# Designing an antibody Fv against a bacterial glutaredoxin

A phenylalanine sits on a helix of our target, a glutaredoxin family protein from Actinomycetota, with a histidine and a glutamate close by. The site extends along that helix and onto neighbouring strands and loops. Every structure and binding effect here is a prediction, not a measurement, and may be mistaken.

Target sequence: MDVVDDVVDTREPEIVMYGADWCGDCLRAKSFLNERDIAFAYVDLVAHPEFMAAVMDRNQGARRIPVIVFPDGSHLTEPSNIDLAAKLDEMADAPGSP

Starting Fv: VH: EVQLEESGPELVKPGASVKISCKASGYTFTDAVFNWLRQKPGQGLEWIGWVFDDMTKYNEKFKDKATLTADTSSSIVYMHLSSLTSDDNAVYFCTRRKELVGLEYWGEGTLLTVSS VL: DILMTQTPLSLPVSLGDQASISCRSSQSLLSQTLLTFLEWYLQKPGQSPTLLIYKVSNRASGVPDRFSGSGSGTDFTLKISRVEAEDLGVYYCFQYTFSPSTFGAGTKLEVK

Computed backbone of the complex, before any changes:
Amino acid sequence: MDVVDDVVDTREPEIVMYGADWCGDCLRAKSFLNERDIAFAYVDLVAHPEFMAAVMDRNQGARRIPVIVFPDGSHLTEPSNIDLAAKLDEMADAPGSP
Amino acid sequence: EVQLEESGPELVKPGASVKISCKASGYTFTDAVFNWLRQKPGQGLEWIGWVFDDMTKYNEKFKDKATLTADTSSSIVYMHLSSLTSDDNAVYFCTRRKELVGLEYWGEGTLLTVSS
Amino acid sequence: DILMTQTPLSLPVSLGDQASISCRSSQSLLSQTLLTFLEWYLQKPGQSPTLLIYKVSNRASGVPDRFSGSGSGTDFTLKISRVEAEDLGVYYCFQYTFSPSTFGAGTKLEVK
Repeated sequence: MDVVDDVVDTREPEIVMYGADWCGDCLRAKSFLNERDIAFAYVDLVAHPEFMAAVMDRNQGARRIPVIVFPDGSHLTEPSNIDLAAKLDEMADAPGSP
Repeated sequence: EVQLEESGPELVKPGASVKISCKASGYTFTDAVFNWLRQKPGQGLEWIGWVFDDMTKYNEKFKDKATLTADTSSSIVYMHLSSLTSDDNAVYFCTRRKELVGLEYWGEGTLLTVSS
Repeated sequence: DILMTQTPLSLPVSLGDQASISCRSSQSLLSQTLLTFLEWYLQKPGQSPTLLIYKVSNRASGVPDRFSGSGSGTDFTLKISRVEAEDLGVYYCFQYTFSPSTFGAGTKLEVK
């Protein structure tokens, strides 16, 4: 019996970024995460402009990108690299955090 | 829980237009993406398009037939179907997409019958 | 437009059997975003469809673990390990990765 088929309900990265390639802050945030080998799923708002709804829902109707959603359900909107680093450090140090 | 209530069945004459509504309820309002689908008698599902606030996307097959609008203040979306013929006989579903998950909430469908 | 080809179109089974339904896309649904919006829906007679599987292999809330999805690229599969009476109906695959979003023609799961 091969149990590999039963293991993964969560093969996707636990971090999700909503962004667009015309957005400089989005490219910078991508580079920050890639340089640190942090896996994330990227929701391309050019290909799926309707997913701007998820951005607006998190920002009281504002269309601010990027939005990065973390496994604990929290998000950062338009974070600096310093903000990203602080959030990642917080998650690495949290007891019981997945 | 989200509930979607479609307007009731429509019986119309050829050449007429109809406006089908879909009201969302049962949850704190947020911006939402609504999709419309068609299912002809005994046939499969076809994607018509989506509406989100003032943005829309259409299957090109339907761009001259259907117009989608949303009234976000009342949580109602509409589909206007024009120049109706018997080829438009079908059940029309509204459904709300949960962003990365899929079409999670469905109306019960609106039966459209075009007859003389 | 991406054509979604389902096989078989009709799948007679005995209750308790394993069932397997194939869905093949005319173009790869892989994208550089690591997200493939390939979904499976069940429509029971006289009812609206319900979501079973999203992003190829994730079970929607409330869906029993006898349902599993797999695949990548152009080839996708829905499996039901032990068919129950409540599983009968028409199964549709659906891709939302590329516009226009497209359904397969459906697979009717029915008792022999």

HC and LC denote the binder's heavy and light chains, each numbered sequentially. Every mutant is compared with the parent sequence, the best design up to that point.

## 1. HC position 52

Q: HC F52, in CDR-H2, rests against target M52, A53 and M56. What verdict would you give F to P at position 52?

A: Very unfavourable; predicted binding drops sharply. The mutant has no reliable placement on the target. Proline probably cannot reach across this hydrophobic patch, and its constrained backbone may distort the loop. The parent stays.

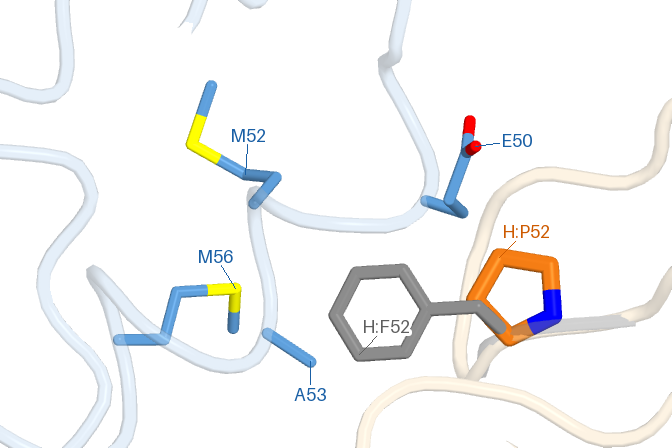
F to P at HC position 52 beside target E50, M52, A53 and M56, with the old side chain gray, the new one orange and target residues blue. Throughout, dashed lines are the polar contacts of just the one model drawn; some don't hold up in repeat predictions, and the text doesn't count them.

## 2. HC position 30

Q: HC T30, in CDR-H1, has no lasting contact with the target. How would T to D at position 30 affect the bound state?

A: The modelled bound state is essentially unaltered. Aspartate finds no lasting partner either, so the added charge seems to matter little at this edge. We keep threonine.

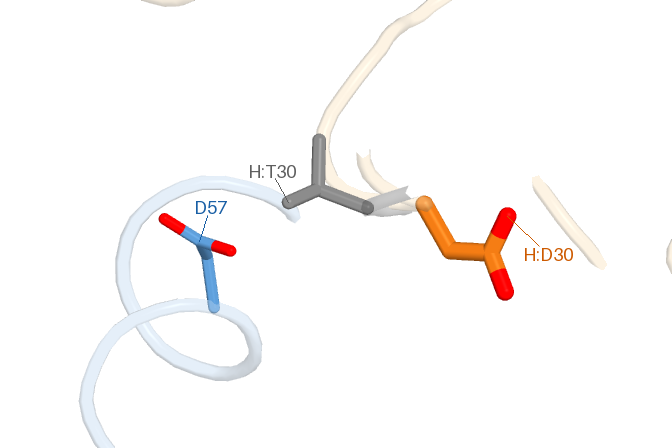
T to D at HC position 30, with target D57.

## 3. LC position 96

Q: LC Y96, in CDR-L3, touches target H48, E50 and F51 and hydrogen-bonds to E50. With Y to F at position 96, would the complex be more or less stable?

A: About equally stable, as predicted. Phenylalanine retains only the contact with F51, while HC D54 gains a salt bridge to target R63. The hydroxyl appears dispensable, or its loss is offset. The parent is unchanged.

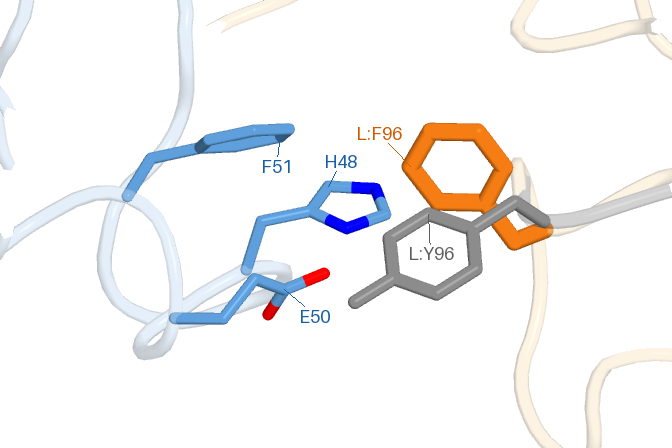
Y to F at LC position 96, with target H48, E50 and F51.

## 4. HC position 54

Q: HC D54, in CDR-H2, only grazes target R63. Is the mutant with D to K at position 54 a poorer binder than the parent sequence?

A: Yes, it is predicted to be poorer. Lysine makes no lasting contact, and LC Y96 loses its hold on target E50. A positive charge beside an arginine is a plausible cause, so aspartate stays.

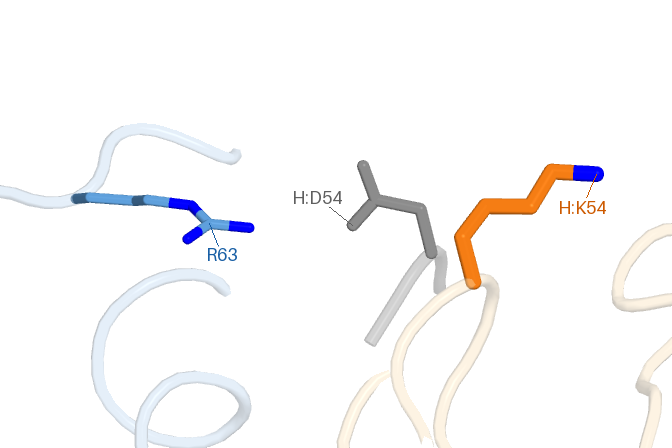
D to K at HC position 54, with target R63.

## 5. LC position 33

Q: LC T33, in CDR-L1, lies against target Y42, and their backbones share a hydrogen bond. How would you judge T to H at position 33?

A: Neutral; predicted binding is flat. Histidine preserves both the packing and the bond, probably because a main-chain interaction asks little of the side chain. We keep threonine.

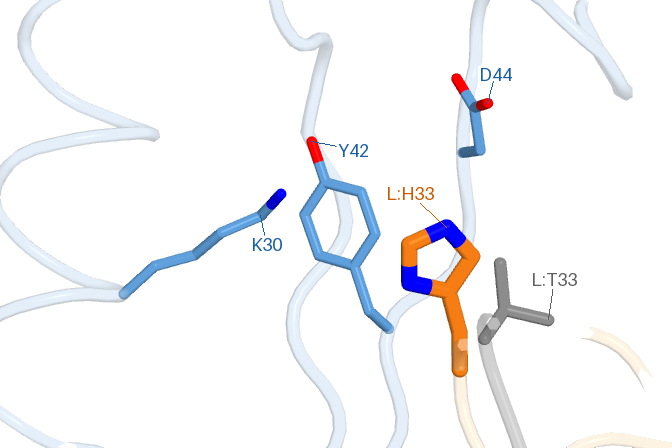
T to H at LC position 33, with target K30, Y42 and D44.

## 6. HC position 31 and LC position 37

Q: HC D31 brushes target A53, and LC F37 contacts target H48 and F51. What do D to N at HC position 31 and F to Y at LC position 37 do to the bound state?

A: Its computed stability hardly moves. HC N31 touches and hydrogen-bonds to target D57, and LC Y37 keeps the same partners, but LC Y96 lets go of target H48 and E50. Gains and losses may cancel. Neither substitution is kept.

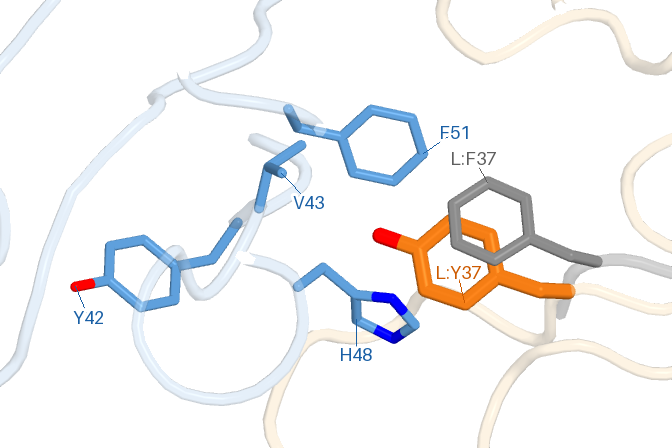
F to Y at LC position 37, with target Y42, V43, H48 and F51.

## 7. LC position 35

Q: LC L35, in CDR-L1, covers A41 and V43 on a target strand. Would L to G at position 35 make the complex more or less stable?

A: Much less stable, according to the prediction. No dependable bound arrangement emerges. Glycine removes the hydrophobic cover and may also loosen the loop that pairs with target Y42. Leucine stays.

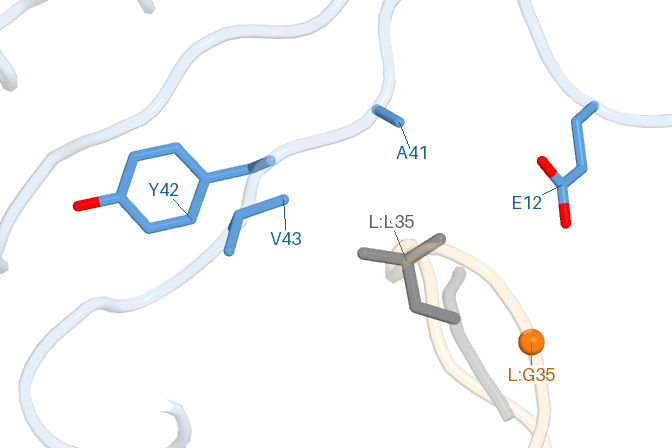
L to G at LC position 35, with target E12, A41, Y42 and V43.

## 8. HC position 50

Q: HC W50, in CDR-H2, leans on target P49 and E50. Does W to F at position 50 give a poorer binder?

A: No, a roughly equivalent one is predicted. Phenylalanine keeps target E50 but not P49, and LC F37 loses target H48. A smaller aromatic ring seems sufficient, but offers no reason to change the parent.

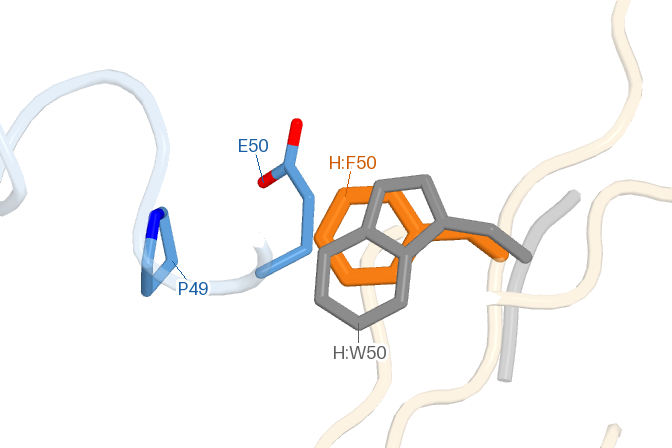
W to F at HC position 50, with target P49 and E50.

## 9. HC position 52

Q: We return to HC F52 and its partners, target M52, A53 and M56. What is your verdict on F to M at position 52?

A: Favourable; predicted binding goes up. Methionine touches the same residues, while HC D31 now reaches target M56, and HC D53 and D54 form salt bridges with target R63. Unlike proline, a long, flexible side chain can cover the patch, and it may let the loop settle closer than a rigid phenyl ring does. This mutant becomes the parent sequence.

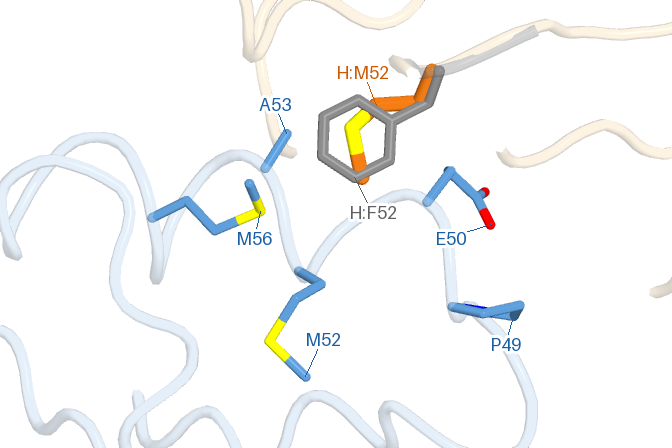
F to M at HC position 52, with target P49, E50, M52, A53 and M56.

## 10. HC position 100 and LC position 33

Q: HC L100, in CDR-H3, nestles against target V43 and F51, and LC T33 pairs with the backbone of target Y42. How does the bound state respond to L to W at HC position 100 with T to L at LC position 33?

A: It is strongly destabilised in the model, which finds no trustworthy docking. Tryptophan may be too bulky for the space between helix and strand. LC position 33 tolerated histidine earlier, but leucine is untested alone there, so the blame cannot be assigned. Both substitutions are dropped.

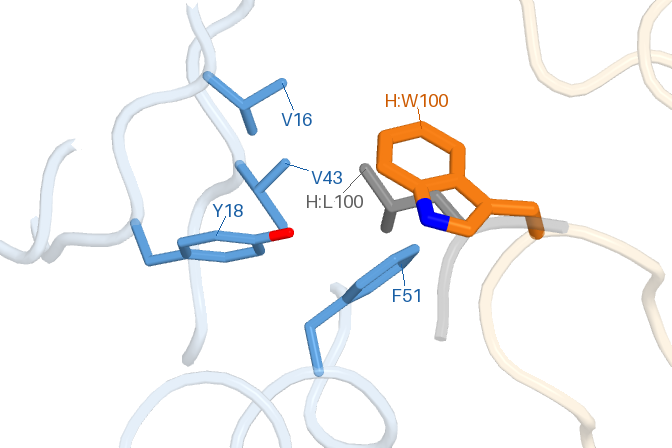
L to W at HC position 100, with target V16, Y18, V43 and F51.

## 11. HC position 100 and LC position 57

Q: HC L100 contacts target V43 and F51, whereas LC S57 has no regular partner. With L to G at HC position 100 and S to N at LC position 57, is the complex more or less stable?

A: Less stable, by prediction. The Fv binds in a different orientation, and neither new residue holds a contact. Losing the leucine's hydrophobic packing is the likelier cause, although the pair does not isolate it. The parent stands.

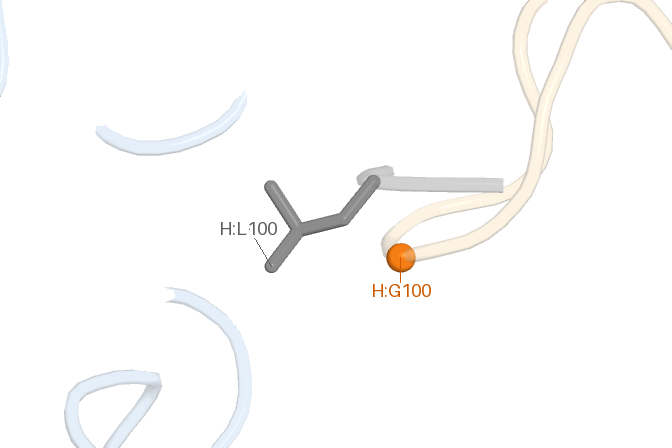
L to G at HC position 100, with the parent overlaid on the mutant's pose and no target residue near enough to draw.

## 12. HC position 31 and LC position 96

Q: HC D31 now touches target A53 and M56. LC Y96 contacts target H48, E50 and F51, with hydrogen bonds to H48 and E50. Do D to I at HC position 31 and Y to F at LC position 96 give a poorer binder?

A: No, a better one is predicted. HC I31 keeps A53 and M56 and adds target D57, with a hydrogen bond from its own backbone. LC F96 keeps only F51. Elsewhere, HC D53 meets target M56 and LC T33 hydrogen-bonds to the backbone of target Y42, while LC L35 loses target A41.

Isoleucine plausibly suits this hydrophobic stretch better than an acid next to D57. The LC substitution was neutral alone, but in an earlier parent, so the credit belongs to the pair. Both enter the parent sequence.

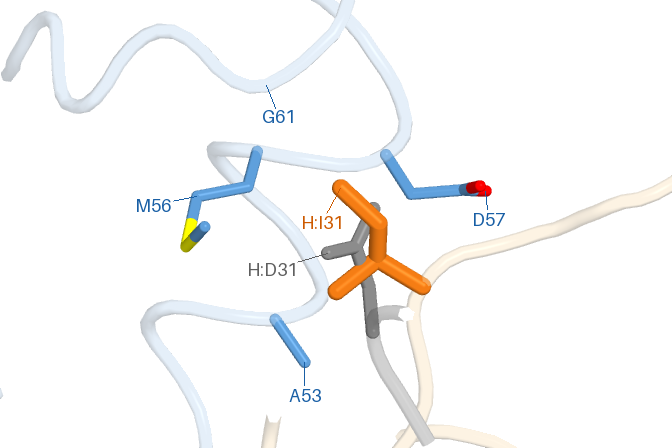
D to I at HC position 31, with target A53, M56, D57 and G61.

## 13. LC position 37

Q: LC F37, in CDR-L1, sits against target H48 and F51. What verdict does F to L at position 37 deserve?

A: Neutral; expected binding is about level. Leucine keeps F51 but loses H48. LC F96 gains target E50, while HC W50 loses target P49 and LC L35 loses target V43. Hydrophobic contact with F51 seems to matter more than aromaticity. We keep phenylalanine.

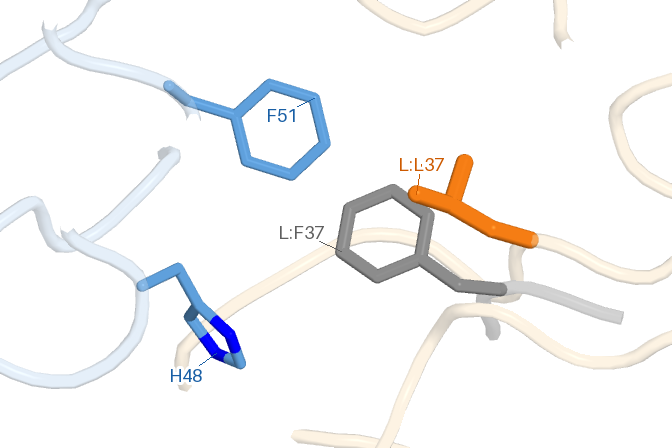
F to L at LC position 37, with target H48 and F51.

## 14. HC position 97 and LC position 97

Q: HC R97 lies against target F51, and the backbone of LC T97 hydrogen-bonds to target H48. How would you characterise the bound state after R to N at HC position 97 and T to G at LC position 97?

A: It is predicted to be destabilised. LC G97 preserves the backbone bond, but HC N97 only skims F51. Nearby contacts shift, and LC T33 loses its bond to target Y42. Asparagine may be too short, though glycine's flexibility could contribute. Neither is kept.

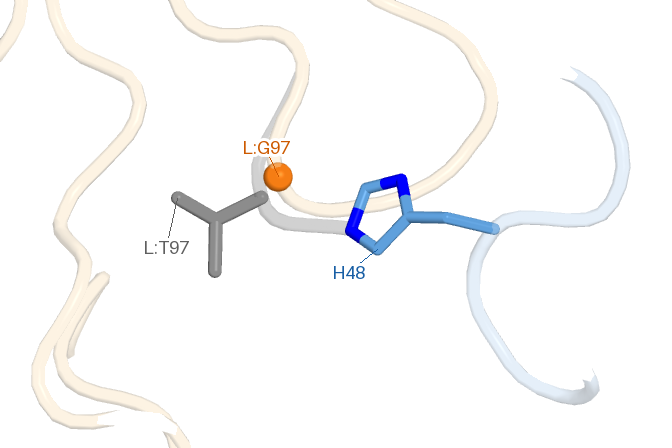
T to G at LC position 97, with target H48.

## 15. HC position 97

Q: HC R97, in CDR-H3, contacts target F51. Would R to V at position 97, on its own, leave the complex more or less stable?

A: Less stable in the model. Valine hardly reaches F51. HC E99 gains packing with target Y18, but HC I31 loses packing with target D57 and LC T33 its bond to target Y42. Polar asparagine and nonpolar valine both fall short of the ring, suggesting that arginine's length, and perhaps its charge, matters. Arginine stays.

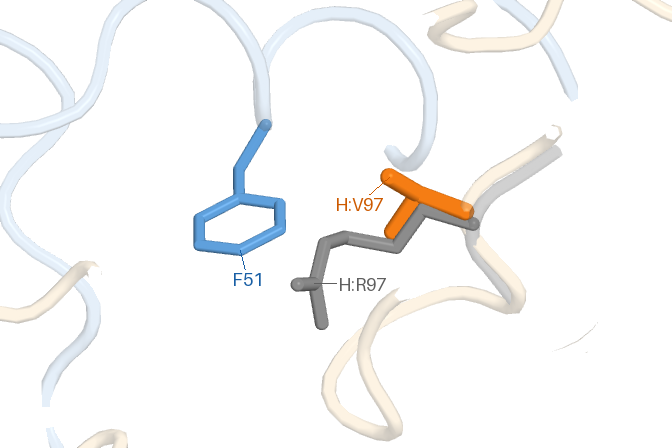
R to V at HC position 97, with target F51.

## 16. HC position 54 and LC position 55

Q: HC D54 forms a salt bridge with target R63, as LC K55 does with target E12. Do D to N at HC position 54 and K to Q at LC position 55 make a poorer binder?

A: Yes, the prediction is for weaker binding. HC N54 still hydrogen-bonds to R63, but LC Q55 leaves E12 and merely brushes target E14. LC T33 also loses its bond to target Y42. Neutral amides probably cannot replace the charge pairing, though we cannot say which loss costs more. The parent is retained.

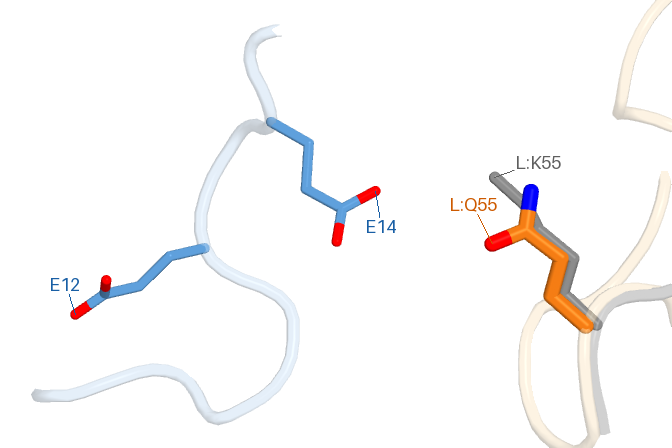
K to Q at LC position 55, with target E12 and E14.

## What this target wants

The best design is mutant 12, carrying F to M at HC position 52, D to I at HC position 31 and Y to F at LC position 96. Its interface is confidently modelled, and it is predicted to bind far better than the starting Fv.

Final Fv: VH: EVQLEESGPELVKPGASVKISCKASGYTFTIAVFNWLRQKPGQGLEWIGWVMDDMTKYNEKFKDKATLTADTSSSIVYMHLSSLTSDDNAVYFCTRRKELVGLEYWGEGTLLTVSS VL: DILMTQTPLSLPVSLGDQASISCRSSQSLLSQTLLTFLEWYLQKPGQSPTLLIYKVSNRASGVPDRFSGSGSGTDFTLKISRVEAEDLGVYYCFQFTFSPSTFGAGTKLEVK

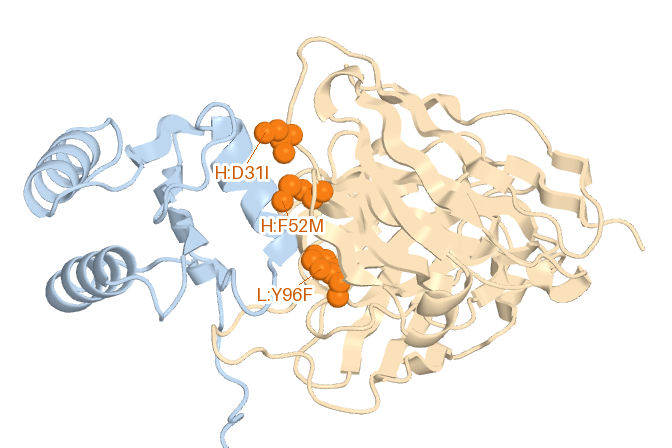
The final complex, with the target pale blue, the binder pale orange and side chains that differ from the start as orange spheres.

The predictions favour surrounding target F51 with a long arginine at HC 97, leucine at HC 100 and hydrophobic side chains at LC 37 and 96. Further along the helix, target M52, A53 and M56 suit methionine at HC 52, with isoleucine beside it at HC 31. On the strand, they favour leucine at LC 35 over target V43, and a hydrogen bond from LC 33 to the backbone of target Y42.

Around these contacts, the models favour complementary charges: HC D54 for target R63 and LC K55 for target E12. HC E99 also pairs with target R58 and Y18, although it was never varied. HC 30 and 50 and LC 33 and 37 allow some latitude.

The substitutions to avoid, on these predictions, are proline at HC 52, glycine at LC 35, lysine at HC 54 and short side chains at HC 97. With less certainty, since they come only from paired substitutions, so are glycine or tryptophan at HC 100 and neutralising HC 54 and LC 55 together.